The binder, a nanobody, covers a surface of the chemotaxis protein CheW from Xanthomonas perforans that is made mostly of strands and their neighboring loops. Every structure and binding effect described here comes from computation, not experiment.

Target sequence: LDVMPGDADVAAQYLTFQLDGETFATSILGIREIIQYRAPTPVPSMPDCVRGVINLRGAVVPVVDLQSRLGRADSTIGKRSCIVIVASEQAQGTQVIGVLVDAVNAVIEQAEQDIEAA

Starting binder sequence: QVQLVESGGGLVQAGGTLKLSCAASGSTFGINLMAWYRQAPGKQRELVASIWSSGIPVYADSVKGRFTISKDNAENTLYLRMNSLKPEDTAVYYCKANVFDYGTYTDYWGQGTQVTVSS

A model of the two together, with the target as the first chain:
Amino acid sequence: LDVMPGDADVAAQYLTFQLDGETFATSILGIREIIQYRAPTPVPSMPDCVRGVINLRGAVVPVVDLQSRLGRADSTIGKRSCIVIVASEQAQGTQVIGVLVDAVNAVIEQAEQDIEAA
Amino acid sequence: QVQLVESGGGLVQAGGTLKLSCAASGSTFGINLMAWYRQAPGKQRELVASIWSSGIPVYADSVKGRFTISKDNAENTLYLRMNSLKPEDTAVYYCKANVFDYGTYTDYWGQGTQVTVSS
Repeated sequence: LDVMPGDADVAAQYLTFQLDGETFATSILGIREIIQYRAPTPVPSMPDCVRGVINLRGAVVPVVDLQSRLGRADSTIGKRSCIVIVASEQAQGTQVIGVLVDAVNAVIEQAEQDIEAA
Repeated sequence: QVQLVESGGGLVQAGGTLKLSCAASGSTFGINLMAWYRQAPGKQRELVASIWSSGIPVYADSVKGRFTISKDNAENTLYLRMNSLKPEDTAVYYCKANVFDYGTYTDYWGQGTQVTVSS
């Protein structure tokens, strides 16, 4: 099971979002916040897909342009652009990152998103 | 600590409307997210709608266009207006508040309110 503490009875659900007119999905359980786009502060020496950092209530959070990370063109910022804040497990512990997307849509349930799909 | 009390549930005929309320009390400063979940008999609890501190609402696809989430910040009360109700909306509806406590996110849940939609 991929259930976080306190999430034992929650169905497997996914937030759908848009990148350049295409629909993608990610598990809602890892999402911490969804905020409207605000320009990140560029930081030298970060990978090209990292737009910079934002200050999220005192925490420094890197913002990844997911389209760029996938080897596509840089995202174009529009009215619906959002940063989806997710937890990322690293060797050094949990890291919170922002994922730039063109829009967030809805939450869907995967029928029988079950354990054997490991 | 945050306490959540749901109300507004009941029996309604298909096609009908209900408005659920969730009153938040206690240490409500720092609420990052409020949400409605539901659990039907024999099923897991599922997100119905959420509203983030940014003001962005997110809906389960199954209720999009029929349900509206809103929050009264002055009253610390979350609402769910449910229109065009269907029997498959029958469930116990739970309010959740997520509080950000300097580097840690904590979920608080209400006791639930029963919604029953009959044909």

Numbering runs sequentially along each chain, with no antibody scheme. The binder's CDR2 lies against target residues Ile31 to Gln36 and pairs its backbone with the target's Val107. CDR3 reaches the target's Arg32, Glu33 and Arg57, while the framework meets target residues Asp9 to Gln13. All mutations are in the binder, and each variant is compared with the reference, the best design so far.

Y105T replaces a CDR3 tyrosine that rests against the target's Arg32 and Glu33 and hydrogen-bonds to the latter. The predicted outcome is a large loss of binding, and no reliable placement of the binder emerges. Threonine keeps a hydroxyl but probably lacks the reach and flat face of the ring.

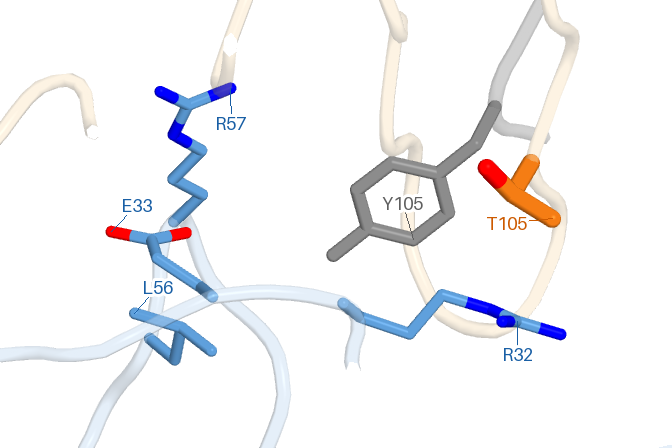
Y105T beside target Arg32, Glu33 and Arg57, with the old side chain gray, the new one orange and the target's residues blue. These views use one predicted model apiece and draw its polar contacts as dashes; the text follows the consensus of the predictions, so the two can differ.

L33M changes a CDR1 leucine that has no lasting contact with the target. With it, the binder is predicted to hold the target more firmly, and this variant becomes the reference. Methionine makes no lasting contact either, so any benefit is probably indirect.

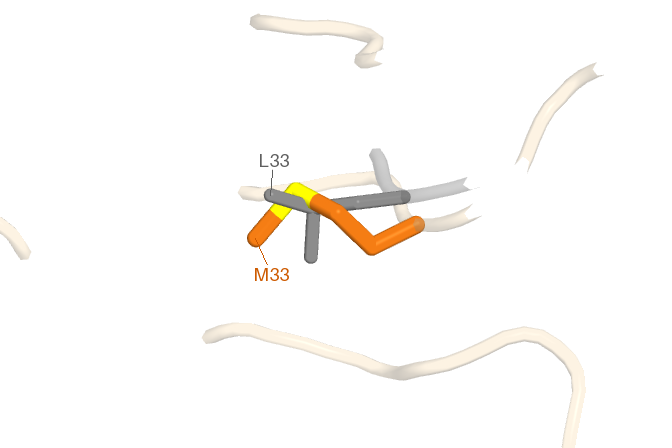
L33M, with no target residue near enough to draw.

N32W and W52V come together. In CDR1, Asn32 hydrogen-bonds to the backbone of the target's Arg32 and touches Glu33; in CDR2, Trp52 covers target residues Ile31 to Ile34. Should both be made, predicted recognition will deteriorate sharply. The complex cannot be modelled with confidence. Crowding at 32, lost coverage at 52, or both could be responsible.

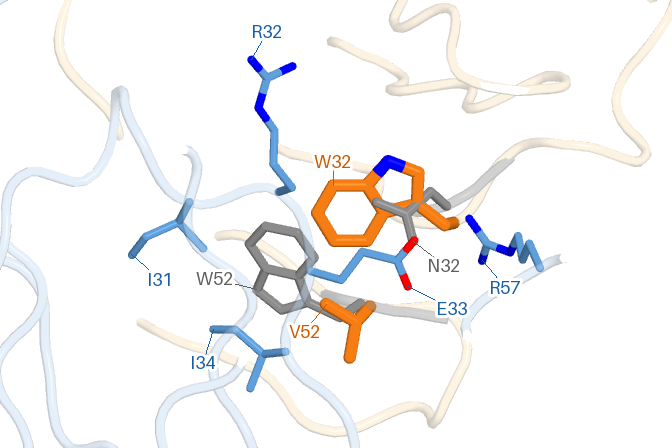
N32W and W52V laid onto the reference pose, by target Ile31 to Ile34.

Y59K and F100M alter Tyr59, whose backbone pairs with the target's Val107, and Phe100, which leans on the target's Arg57. The computed outcome is a loss of binding. Both contacts survive, but the binder's Lys64 loses its hydrogen bond to the backbone of the target's Asn105. Neither mutation can be singled out.

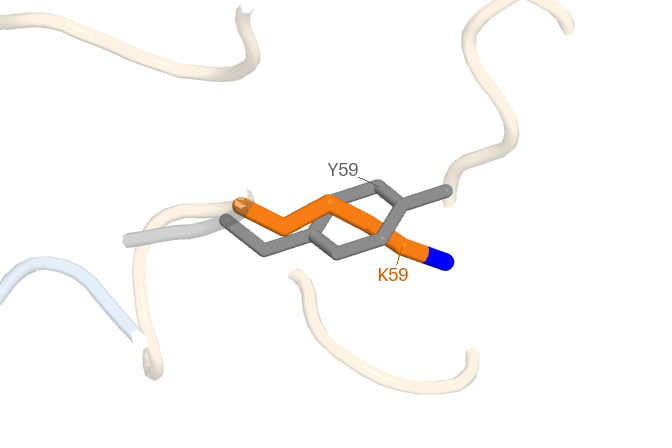
Y59K, with no target residue near enough to draw.

V58M and Y105E replace Val58, nestled against the target's Leu15 and Ala106, and Tyr105, which in this reference touches only the target's Arg32. With the pair, the modelled binder holds the target far less firmly and finds no dependable position. Glutamate might suit the arginine, but it removes a ring and brings negative charge near the target's Glu33. Methionine may also be too long for its site.

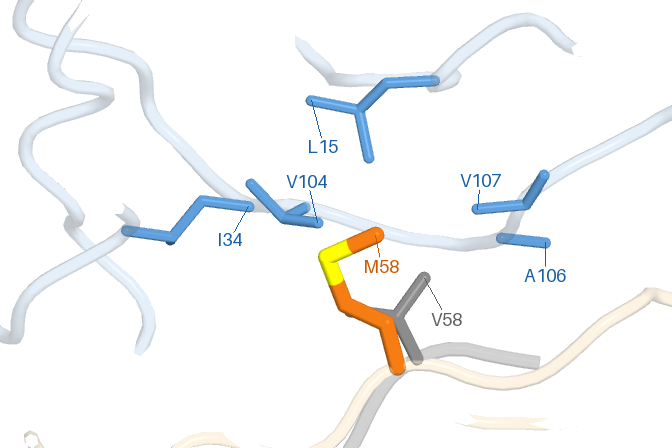
V58M among target Leu15, Ile34, Ala106 and Val107.

S54D changes a CDR2 serine that hydrogen-bonds to the backbone of the target's Ile34 and touches Ile35. Should it be made, recognition is expected to deteriorate greatly. No trustworthy pose is found. The serine probably donates its hydrogen bond to a backbone carbonyl, which a charged aspartate cannot do.

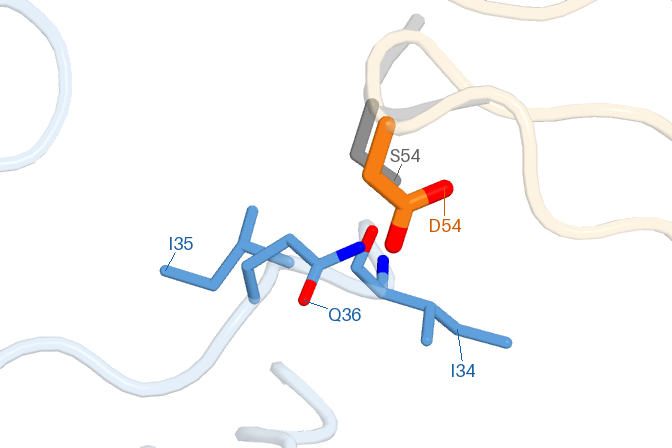
S54D laid onto the reference pose, by target Ile34, Ile35 and Gln36.

F100D and Y105H exchange the CDR3 rings that lie against the target's Arg57 and Arg32, respectively. The predicted outcome is no real change in binding, so the reference stays. Asp100 forms a salt bridge with that Arg57, and His105 both touches and hydrogen-bonds to that Arg32. The binder's Ser53 gains a hydrogen bond to the target's Glu33, while the binder's Asn32 stops resting on it. The new polar contacts may roughly repay what is given up.

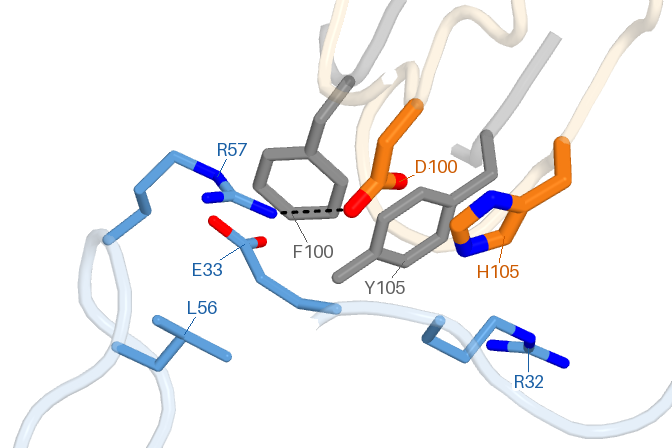
F100D and Y105H with target Arg32, Glu33 and Arg57.

V58A shortens the valine against the target's Leu15 and Ala106, while Y105H again replaces the tyrosine on the target's Arg32. With these, the binder is computed to hold the target much less firmly, and its placement is uncertain. Histidine is tolerated alongside Asp100, so suspicion falls on lost hydrophobic bulk at 58, although histidine may instead need that partner.

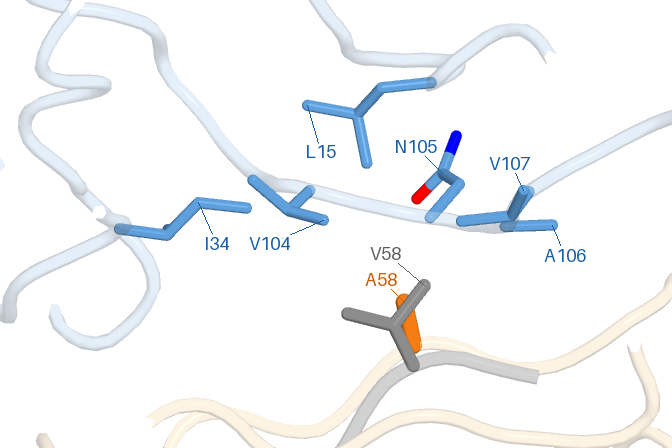
V58A near target Leu15, Ile34, Ala106 and Val107.

Y59F removes the hydroxyl from the residue paired with the target's Val107. Should it be made, predicted recognition will continue essentially unaltered, and the reference is kept. The pairing persists, as suits a contact made through the backbone, and the hydroxyl appears dispensable.

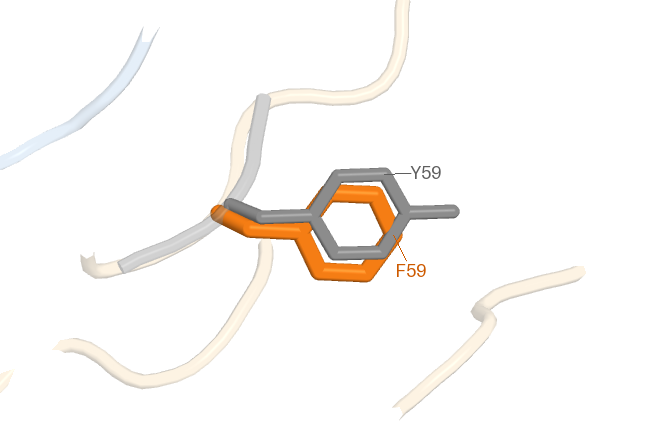
Y59F, with no target residue near enough to draw.

S54L and Y59R alter two residues that bond to the target's backbone, Ser54 at Ile34 and Tyr59 at Val107. The modelled outcome is a large loss of binding. The binder shifts, and neither new residue keeps a lasting contact. The binder's Leu47 also leaves the target's Ile28, and its Lys64 releases the target's Asn105. Leucine's bulk and missing hydroxyl are a plausible cause, but arginine may contribute.

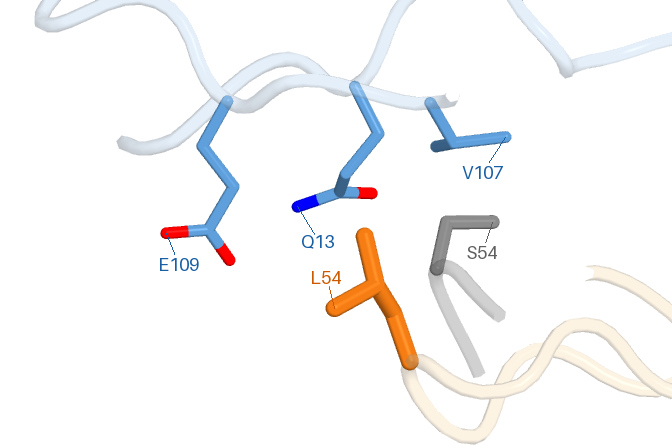
S54L with the old binder laid onto the new pose, near target Gln13, Val107 and Glu109.

V58M now appears alone, replacing the valine on the target's Leu15 and Ala106. With it, the binder is predicted to hold the target less firmly. Methionine still reaches the target's Leu15 but trades Ala106 for Val107, suggesting that a compact, branched side chain fits better. The loss is milder than with Y105E included, so the glutamate probably does harm of its own.

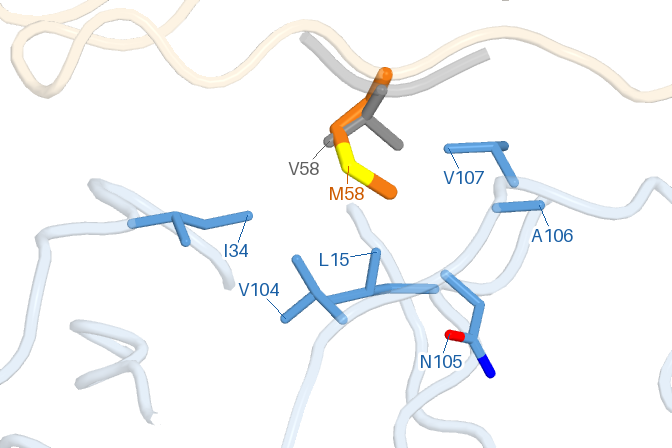
V58M beside target Leu15, Ala106 and Val107.

Y105M puts a flexible chain in place of the ring on the target's Arg32. Should it be made, computed recognition will deteriorate steeply. Methionine still touches that arginine, and the binder's Ser53 gains a hydrogen bond to the target's Glu33, but the binder's Phe100 loses the target's Arg57. A ring at 105 may help hold CDR3 in shape.

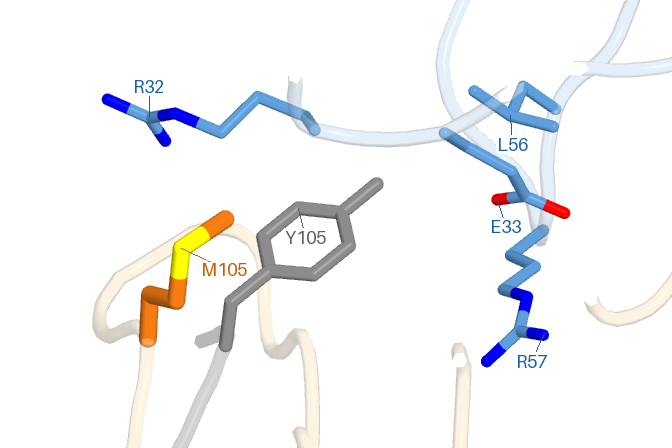
Y105M near target Arg32, Glu33 and Arg57.

W52Y and N98M change Trp52, which spans target residues Ile31 to Ile34, and Asn98, a CDR3 residue with no lasting target contact. The predicted outcome is a gain in binding, and both enter the reference. Tyr52 covers the same stretch, and Met98 now lies against the target's Arg32. The binder's Ser53 bonds to the target's Glu33, though its Asn32 and Val58 lose their packing on the target's Glu33 and Ala106, respectively. Methionine along the arginine's hydrocarbon stem could explain the gain, but neither mutation is tested alone.

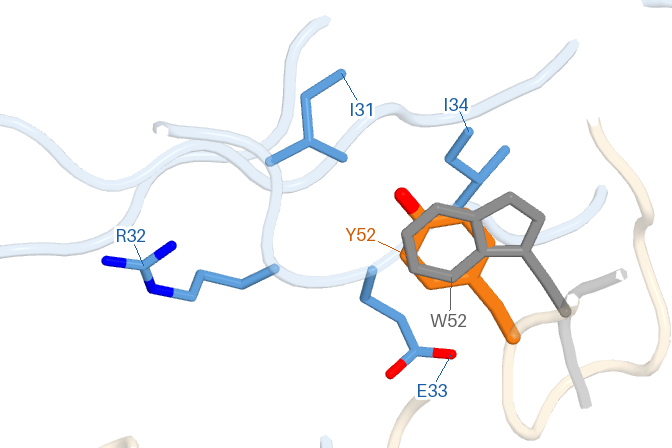
W52Y against target Ile31, Arg32, Glu33 and Ile34.

D101G removes a CDR3 side chain that has no regular contact with the target. With it, the binder is expected to hold the target far less firmly, and no credible pose results. Contacts do not explain this; glycine may loosen the loop.

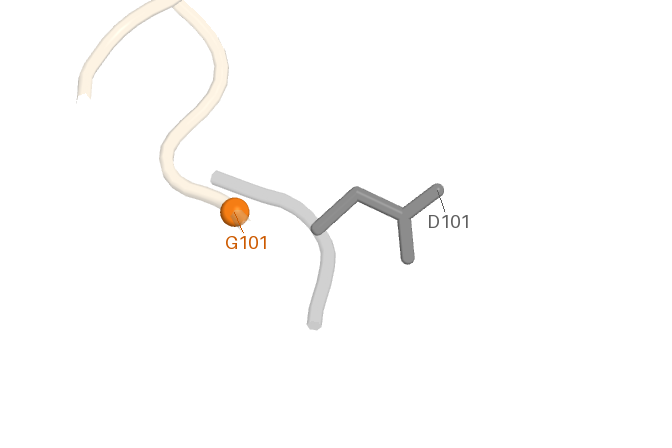
D101G laid onto the reference pose, with no target residue near enough to draw.

P57I in CDR2 and Y102G in CDR3 replace two residues that do not consistently touch the target. Should both be made, predicted recognition will improve, so this variant becomes the reference. Neither new residue makes a lasting contact. Elsewhere, the binder's Asn32 and Val58 regain the target's Glu33 and Ala106, while its Tyr52 loses the target's Ile31 and its Ser53 loses the bond to Glu33. The loops may settle differently, though the credit cannot be divided.

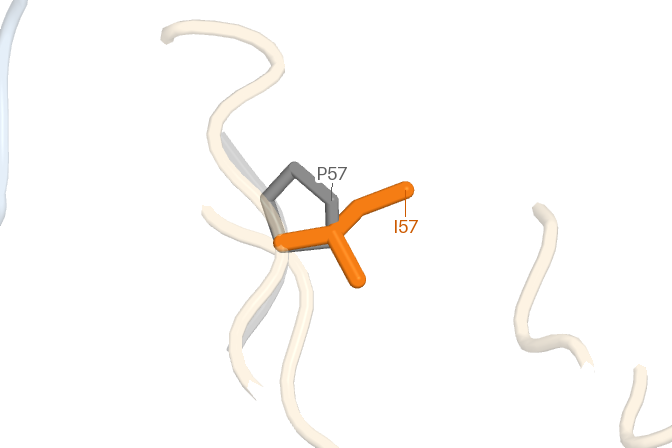
P57I, with no target residue near enough to draw.

N32H and S54L replace Asn32, bonded to the backbone of the target's Arg32 and touching Glu33, and Ser54, which contacts target residues Ile34 to Gln36. The computed outcome is a large loss of binding, with no reliable model of the complex. Both mutations enlarge a small polar residue that bonds to the target's backbone, and either could spoil the fit.

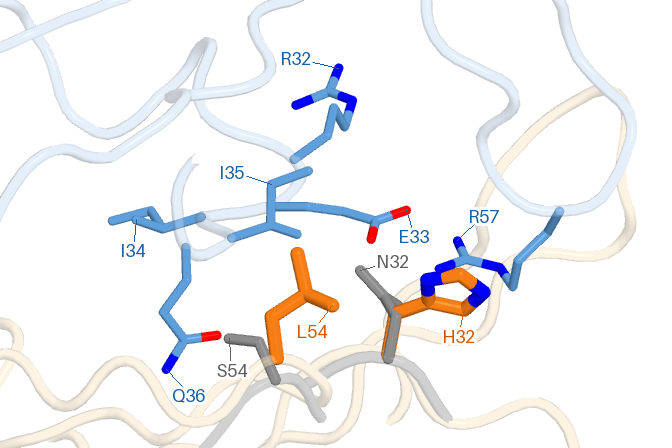
N32H and S54L laid onto the reference pose, by target Arg32 to Gln36.

N32Y and V58S change that same asparagine on the target's Arg32 and Glu33, along with the valine on the target's Leu15 and Ala106. With them, the binder is predicted to hold the target much less firmly, and its position is unresolved. Tyrosine may crowd its site, while serine offers little to a hydrophobic patch.

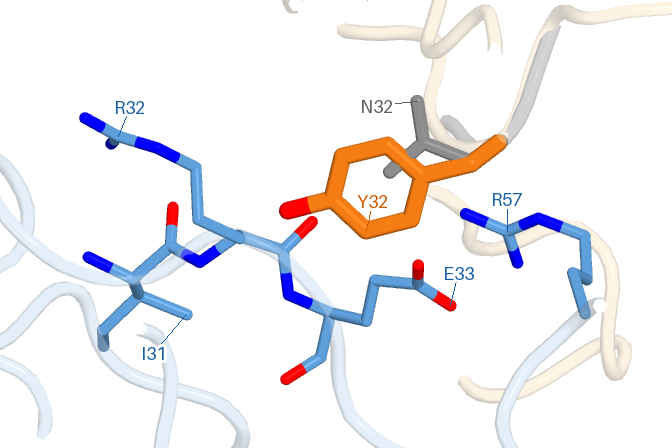
N32Y laid onto the reference pose, near target Ile31, Arg32, Glu33 and Arg57.

The best design carries L33M, W52Y, P57I, N98M and Y102G. It is predicted to bind far better than the start, with a confidently modelled interface.

Final binder sequence: QVQLVESGGGLVQAGGTLKLSCAASGSTFGINMMAWYRQAPGKQRELVASIYSSGIIVYADSVKGRFTISKDNAENTLYLRMNSLKPEDTAVYYCKAMVFDGGTYTDYWGQGTQVTVSS

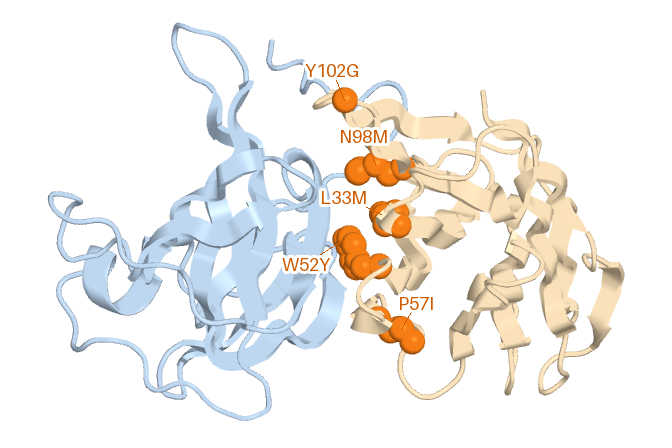
The final complex, with the target pale blue, the binder pale orange and the side chains that differ from the start as orange spheres.

For this target, the predictions favor small polar residues against its exposed backbone: serine at binder position 54 and probably asparagine at 32, which is only ever changed in pairs. They favor valine at 58 for the target's Leu15 and Ala106, and an aromatic residue at 52 over the target's Glu33 and Ile34. The target's Arg32 is best met by a ring at 105, perhaps helped by methionine at 98, and its Arg57 by phenylalanine at 100, or aspartate when paired with His105.

The favored designs also keep backbone pairing through binder residues 45, 59 and 61, with tyrosine or phenylalanine serving at 59. The predictions argue against charge or bulk at 54, large rings at 32, resizing 58, non-aromatic residues at 105 and glycine at 101. Positions that make no lasting contact with the target can still move predicted binding either way.